# Nanobody designs against a Bradyrhizobium response regulator

The starting design is a nanobody (VHH) that sits against a mostly helical surface of a response regulator from Bradyrhizobium. All structures here are computed, and every gain, loss or neutral effect is an estimate rather than a measurement.

Target sequence: MTLSIFLVEDEAVIRMMIADMVESLGHQIAAEAGDIDPALELARSAAFDFAIIDMNLHGLMSFPIADAIAARHIPFIFASGYDSARAADRHQKVLVLQKPFTIDRLQSAIHEAVQAQRN

Starting nanobody sequence: QVQLVESGGGLVQAGGSLRLSCAASGYVSGIRIVGWFRQAPGKEREGVAAMNLRKGTTLYADSVKGRFTISRDKGKNTVYLQMDSLKPEDTATYYCAAYTLSIDFNNLLHWGQGTQVTVSS

Predicted starting complex, target first:
Amino acid sequence: MTLSIFLVEDEAVIRMMIADMVESLGHQIAAEAGDIDPALELARSAAFDFAIIDMNLHGLMSFPIADAIAARHIPFIFASGYDSARAADRHQKVLVLQKPFTIDRLQSAIHEAVQAQRN
Amino acid sequence: QVQLVESGGGLVQAGGSLRLSCAASGYVSGIRIVGWFRQAPGKEREGVAAMNLRKGTTLYADSVKGRFTISRDKGKNTVYLQMDSLKPEDTATYYCAAYTLSIDFNNLLHWGQGTQVTVSS
């Protein structure tokens, strides 16, 4: 199954690396963003099947972006460079993939999140 | 294994230009992305520019967009960072990094040793 993925990551090099993993898994990048405001616009209006969202963007939490995606009933995961036990309550059921991660872990996280949405 | 050697740093006057080189050796055919990072004293290392070597696409940090250009010489396995209109804020140690993807390993950044860029006012 090929997913069309929206990727939000503030570090340009890391964003390019994650996009390479996504494509190596046979998925497509529908849109990319590195900042909250452009990401929020895309989260509300762009066409995509799945999202990967960095939990922290330039020191700010990405929860408004996650809220917009969840309102559209599109499955997504967070990526995080630091394991936070204090994630916001409204998103605590969303899978958090800790960076750095392997391509196998990314694949498993995507499949798990898609399945959870359908159940 | 991948080895990266940066060169081309130095002292330059504000408004001036430098070109950094990142020469790659070893398992160069496995490199998918080359990026430039910098670290000033007392600050976190930050990404500056990156190039996907298969697609030719590039990305830049907002702080350097329009002033810095990443490019590649495929025949020499070398990636360049052309730095124009330099500012004192660009003073840092500059590192190149190469991203490889291996079935047997996590994604790995291979780092060079760094080259110093100092921009005087």

Numbering runs sequentially along each chain rather than by an antibody scheme. Residues belong to the nanobody unless marked as the target's.

I33, F37, A50, N52, L59, Y99, N107 and L109 cover a hydrophobic strip formed by target A12, V13, M16, M17 and M21. Beside it, R32 and R54 form salt bridges with target D20, and K55 with target E23. L101 in CDR3 rests against target I103. Each design below is made from, and compared with, the incumbent, the best design so far.

## Design 1: L101F

L to F at position 101 leaves the ranking about the same. The ring keeps the contact with target I103 and also reaches target S24, while L108 meets target M21 and T102. These added contacts bring no clear benefit, and the starting design remains the incumbent.

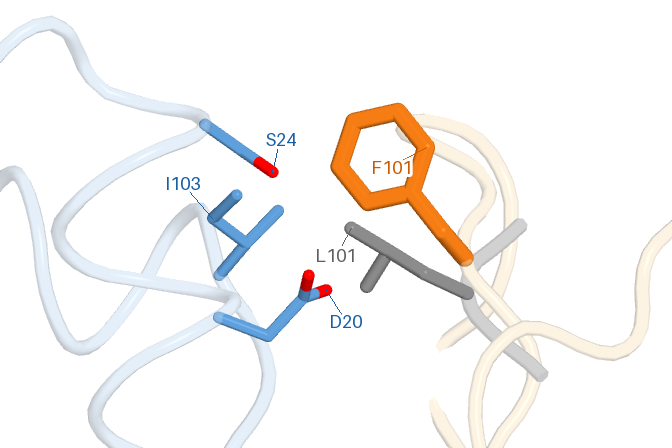
L101F beside target D20, S24 and I103, with the old side chain gray, the new one orange and target residues blue. The close-ups each come from a single predicted structure, whose polar contacts are dashed; the discussion ignores those that don't recur across predictions.

## Design 2: K55S, Y99L

K to S at position 55 with Y to L at position 99 ranks lower. The nanobody cannot be placed reliably, so its new contacts are unknown. Serine cannot replace the salt bridge to target E23, and leucine lacks the ring that lay over target M17 and D20. Either could matter, and neither is kept.

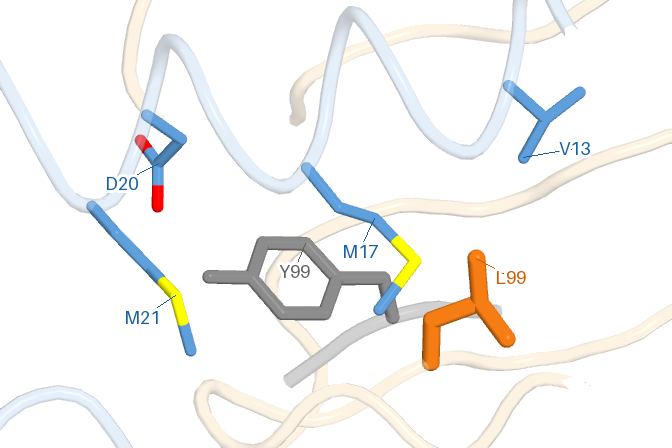
Y99L with target V13, M17, D20 and M21.

## Design 3: R32Y, A50W, T58V

The predicted effect is negative for R to Y at position 32, A to W at 50 and T to V at 58. Again, no dependable binding geometry emerges. Tyrosine removes a charge paired with target D20, and tryptophan may be too bulky where alanine met target V13 and M16. T58 only grazed target M16. The incumbent stands.

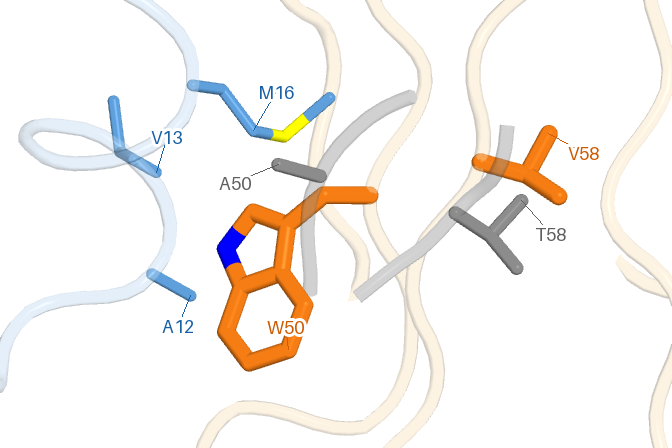
A50W and T58V with target A12, V13 and M16.

## Design 4: N52R

N to R at position 52 is predicted to be roughly neutral. Arginine stays against target M16 and forms salt bridges with target D20 and E23, but R54 loses its bridge to target D20. One arginine seems simply to take over from another, and the mutation is not kept.

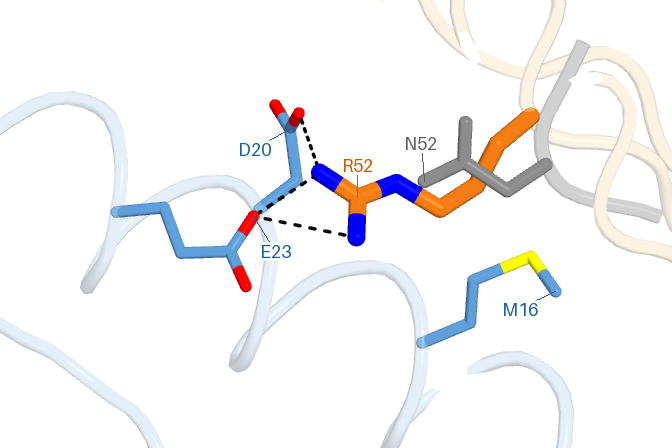
N52R with target M16, D20 and E23.

## Design 5: M51W, L101I

M to W at position 51 together with L to I at position 101 ranks higher. W51 has no persistent target contact, and I101 only brushes target S24 and I103, so their own contacts do not explain the gain. Elsewhere, F37 reaches target I14, L108 meets target T102, and D62 no longer sits near the like-charged target D35, although A50 loses target M16. The nanobody may have settled slightly differently. This design becomes the incumbent.

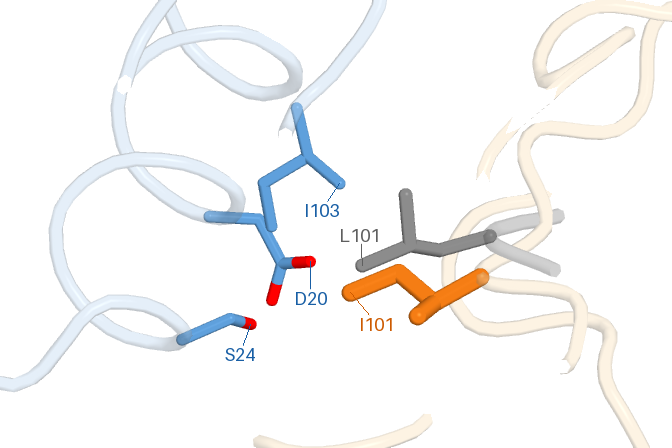
L101I with target D20, S24 and I103.

## Design 6: R54Y, Y99R, I101E

Combining R to Y at position 54, Y to R at 99 and I to E at 101 is predicted to destabilize the complex. R99 forms a salt bridge with target D20 and a hydrogen bond to target S24, but gives up tyrosine's packing against target M17 and M21. Y54 loses arginine's bridges to target D20 and E23, and E101 finds no lasting partner. The new polar contacts apparently do not cover these losses, and the set is dropped.

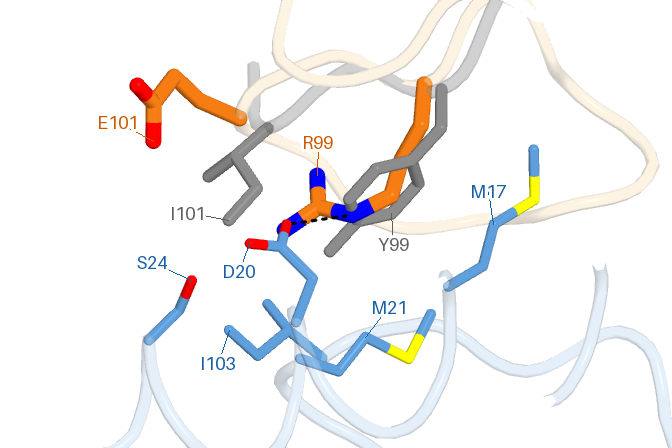
Y99R and I101E with target M17, D20, M21, S24 and I103.

## Design 7: R54Y

On its own, R to Y at position 54 ranks lower. The salt bridges to target D20 and E23 disappear with nothing in their place, and Y99 loses its hydrogen bond to target D20. This acidic pair appears to favor a long, positive side chain over a neutral ring. R54 stays.

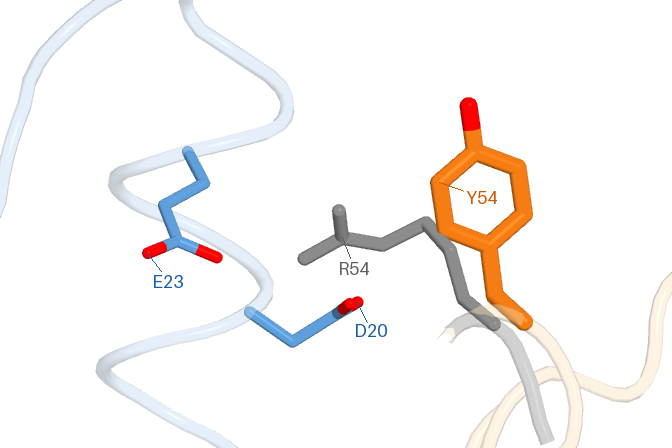
R54Y with target D20 and E23.

## Design 8: Y99W

Y to W at position 99 is predicted to stabilize the complex. Like tyrosine, tryptophan lies against target M17, D20 and M21 and hydrogen-bonds to target D20. Its broader ring plausibly covers the methionines better while still offering a hydrogen-bond donor. L108 leaves target T102, but N107 now touches it and hydrogen-bonds to the backbone of target F101 and I103. This is the new incumbent.

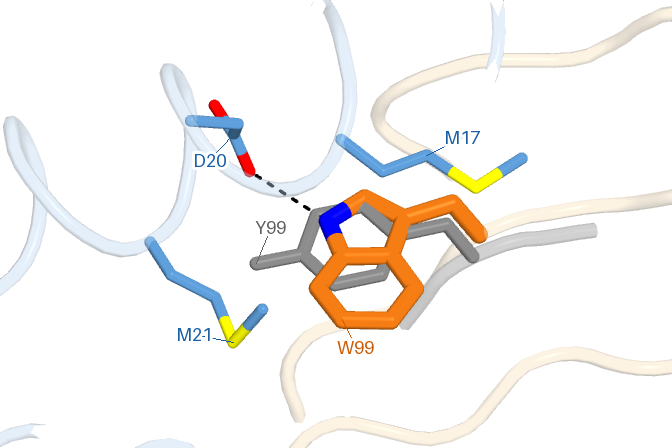
Y99W with target M17, D20 and M21.

## Design 9: R54Y, I101L, N107K

With R to Y at position 54, I to L at 101 and N to K at 107, the predicted effect is strongly negative. None of the new side chains holds a stable contact. The salt bridges of R54 and the hydrogen bonds from N107 to the target backbone vanish, and F105 lets go of target I103. R54Y was already unfavorable alone, but the other mutations' shares cannot be separated. All are discarded.

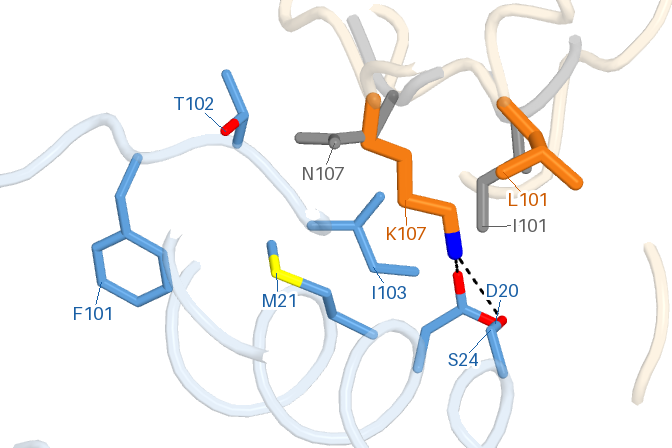
N107K and I101L with target D20, M21, S24, F101, T102 and I103.

## Design 10: W99L, N107S

W to L at position 99 plus N to S at position 107 ranks far lower. Leucine still touches target D20 and M21, but loses target M17 and cannot donate a side-chain hydrogen bond. S107 keeps none of asparagine's contacts, and L59 slips off target M16. Weakening both CDR3 sites together probably accounts for the drop. The incumbent is unchanged.

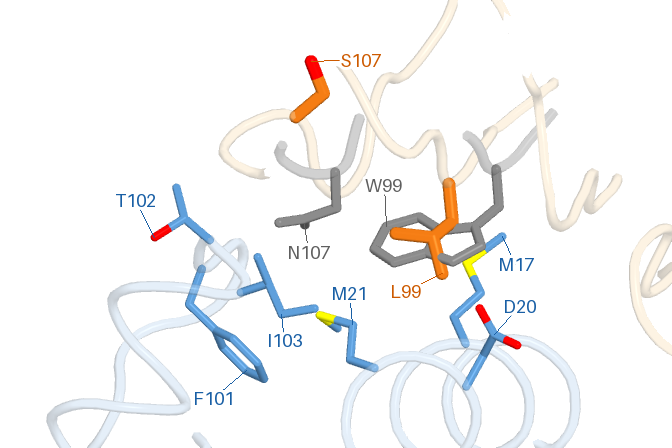
W99L and N107S with target M17, D20, M21, F101, T102 and I103.

## Design 11: L59V, F105L, N107S

L to V at position 59, F to L at 105 and N to S at 107 together have a positive predicted effect. V59 keeps the contacts with target A12, V13 and M16, and L105 keeps target I103 while leaving target S24. With W99 present, S107 touches target I103 and hydrogen-bonds to its backbone, so serine is workable here. Contacts thin out overall, including G47's backbone hydrogen bond to target E11, and do not explain the gain. All three mutations pass into the new incumbent.

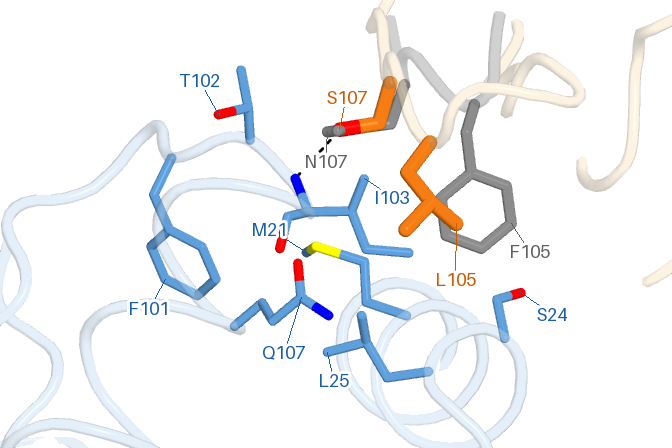
N107S and F105L with target M21, S24, L25, F101, T102, I103 and Q107.

## Design 12: I33V

I to V at position 33 is predicted to destabilize the complex. Valine touches the same target residues, M16, M17 and D20, but is one carbon smaller and probably fills the space less snugly. I33 is retained.

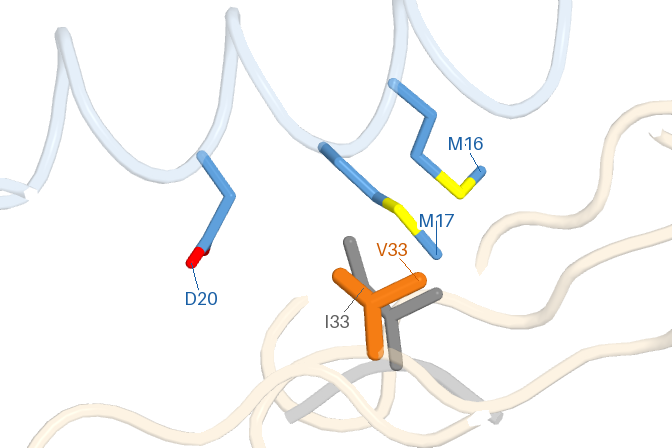
I33V with target M16, M17 and D20.

## Design 13: N106S

The ranking is essentially unchanged by N to S at position 106. Both side chains only skim target I103, which suggests a peripheral position. The incumbent keeps N106.

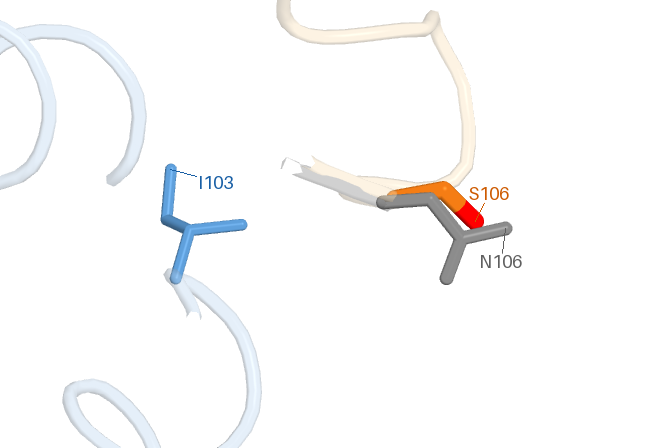
N106S with target I103.

## Design 14: K55S

K to S at position 55, alone, has a negative predicted effect. Short, uncharged serine loses the salt bridge to target E23, and a new contact between T57 and target M16 apparently does not compensate. K55 stays.

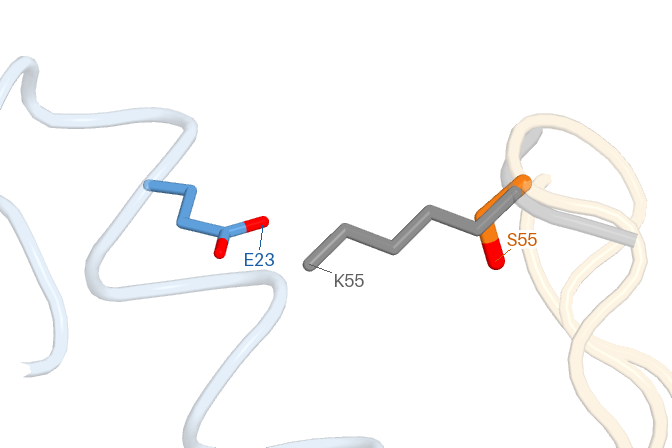
K55S with target E23.

## Design 15: I33V, W51L

Pairing I to V at position 33 with W to L at position 51 ranks lower. V33 again meets target M16, M17 and D20, while either residue at position 51 only grazes target M16. Since I33V ranks lower by itself, this says little about W51L. Neither is carried forward.

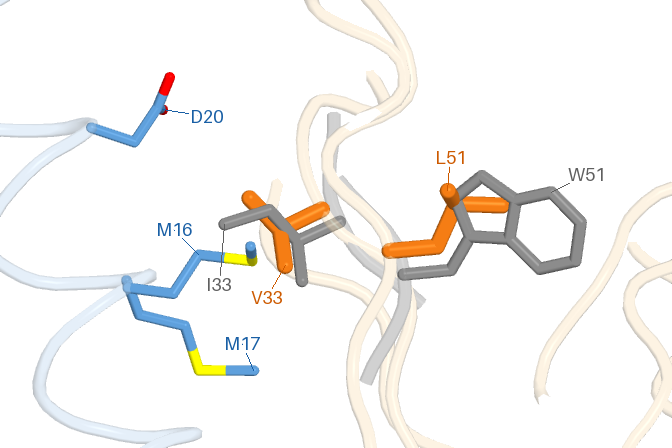
I33V and W51L with target M16, M17 and D20.

## Design 16: W51M, V59L, L108R

W to M at position 51, V to L at 59 and L to R at 108 are predicted to destabilize the complex greatly. L59 misses target V13, M51 stays marginal, and position 108 has no sustained contact before or after. G47 regains its hydrogen bond to target E11, but F37 loses target I14 and W99 loses its hydrogen bond to target D20. The interface may have shifted, though no single mutation can be blamed. The incumbent stands.

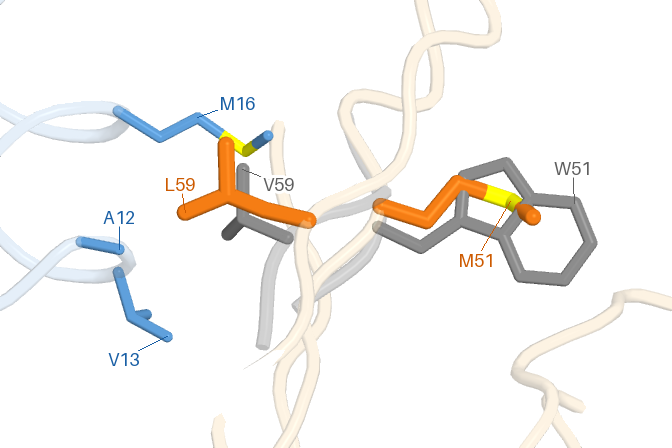
V59L and W51M with target A12, V13 and M16.

## The final design

Design 11 is the best overall, carrying M51W, L59V, Y99W, L101I, F105L and N107S. It ranks far higher than the start, and its predicted interface is moderately confident.

Final nanobody sequence: QVQLVESGGGLVQAGGSLRLSCAASGYVSGIRIVGWFRQAPGKEREGVAAWNLRKGTTVYADSVKGRFTISRDKGKNTVYLQMDSLKPEDTATYYCAAWTISIDLNSLLHWGQGTQVTVSS

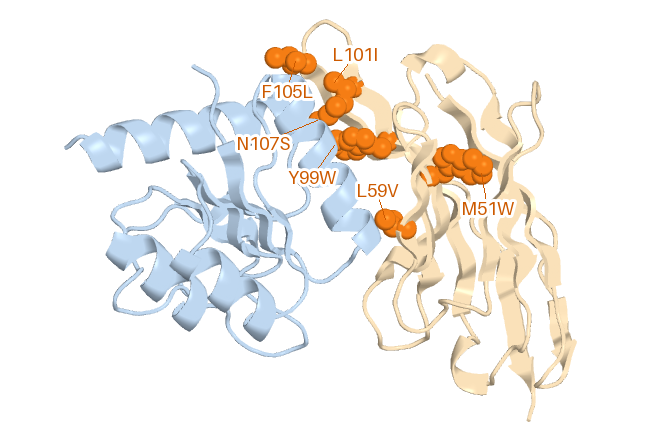
The final complex, with the target pale blue, the nanobody pale orange and side chains that differ from the start as orange spheres.

## What this target wants from a binder

The predictions favor close hydrophobic cover of the strip from target A12 to M21, supplied by I33, F37, A50, V59, W99 and L109. Single mutations support isoleucine over valine at position 33, and tryptophan over tyrosine at 99, where the ring covers methionines and hydrogen-bonds to target D20.

Target D20 and E23 favor long, positive side chains: R32, R54 and K55, the last two supported by single mutations. An extra arginine at position 52 adds no clear benefit.

Around target I103, the favored design has aliphatic I101 and L105, plus a small polar S107 that bonds to the target backbone. These residues, like W51 and V59, arrived in combinations, so their individual value is uncertain.

The predictions argue against neutralizing position 54 or 55 and against shrinking position 33. Less directly, they also disfavor losing the aromatic ring at 99 or putting a bulky side chain at 50.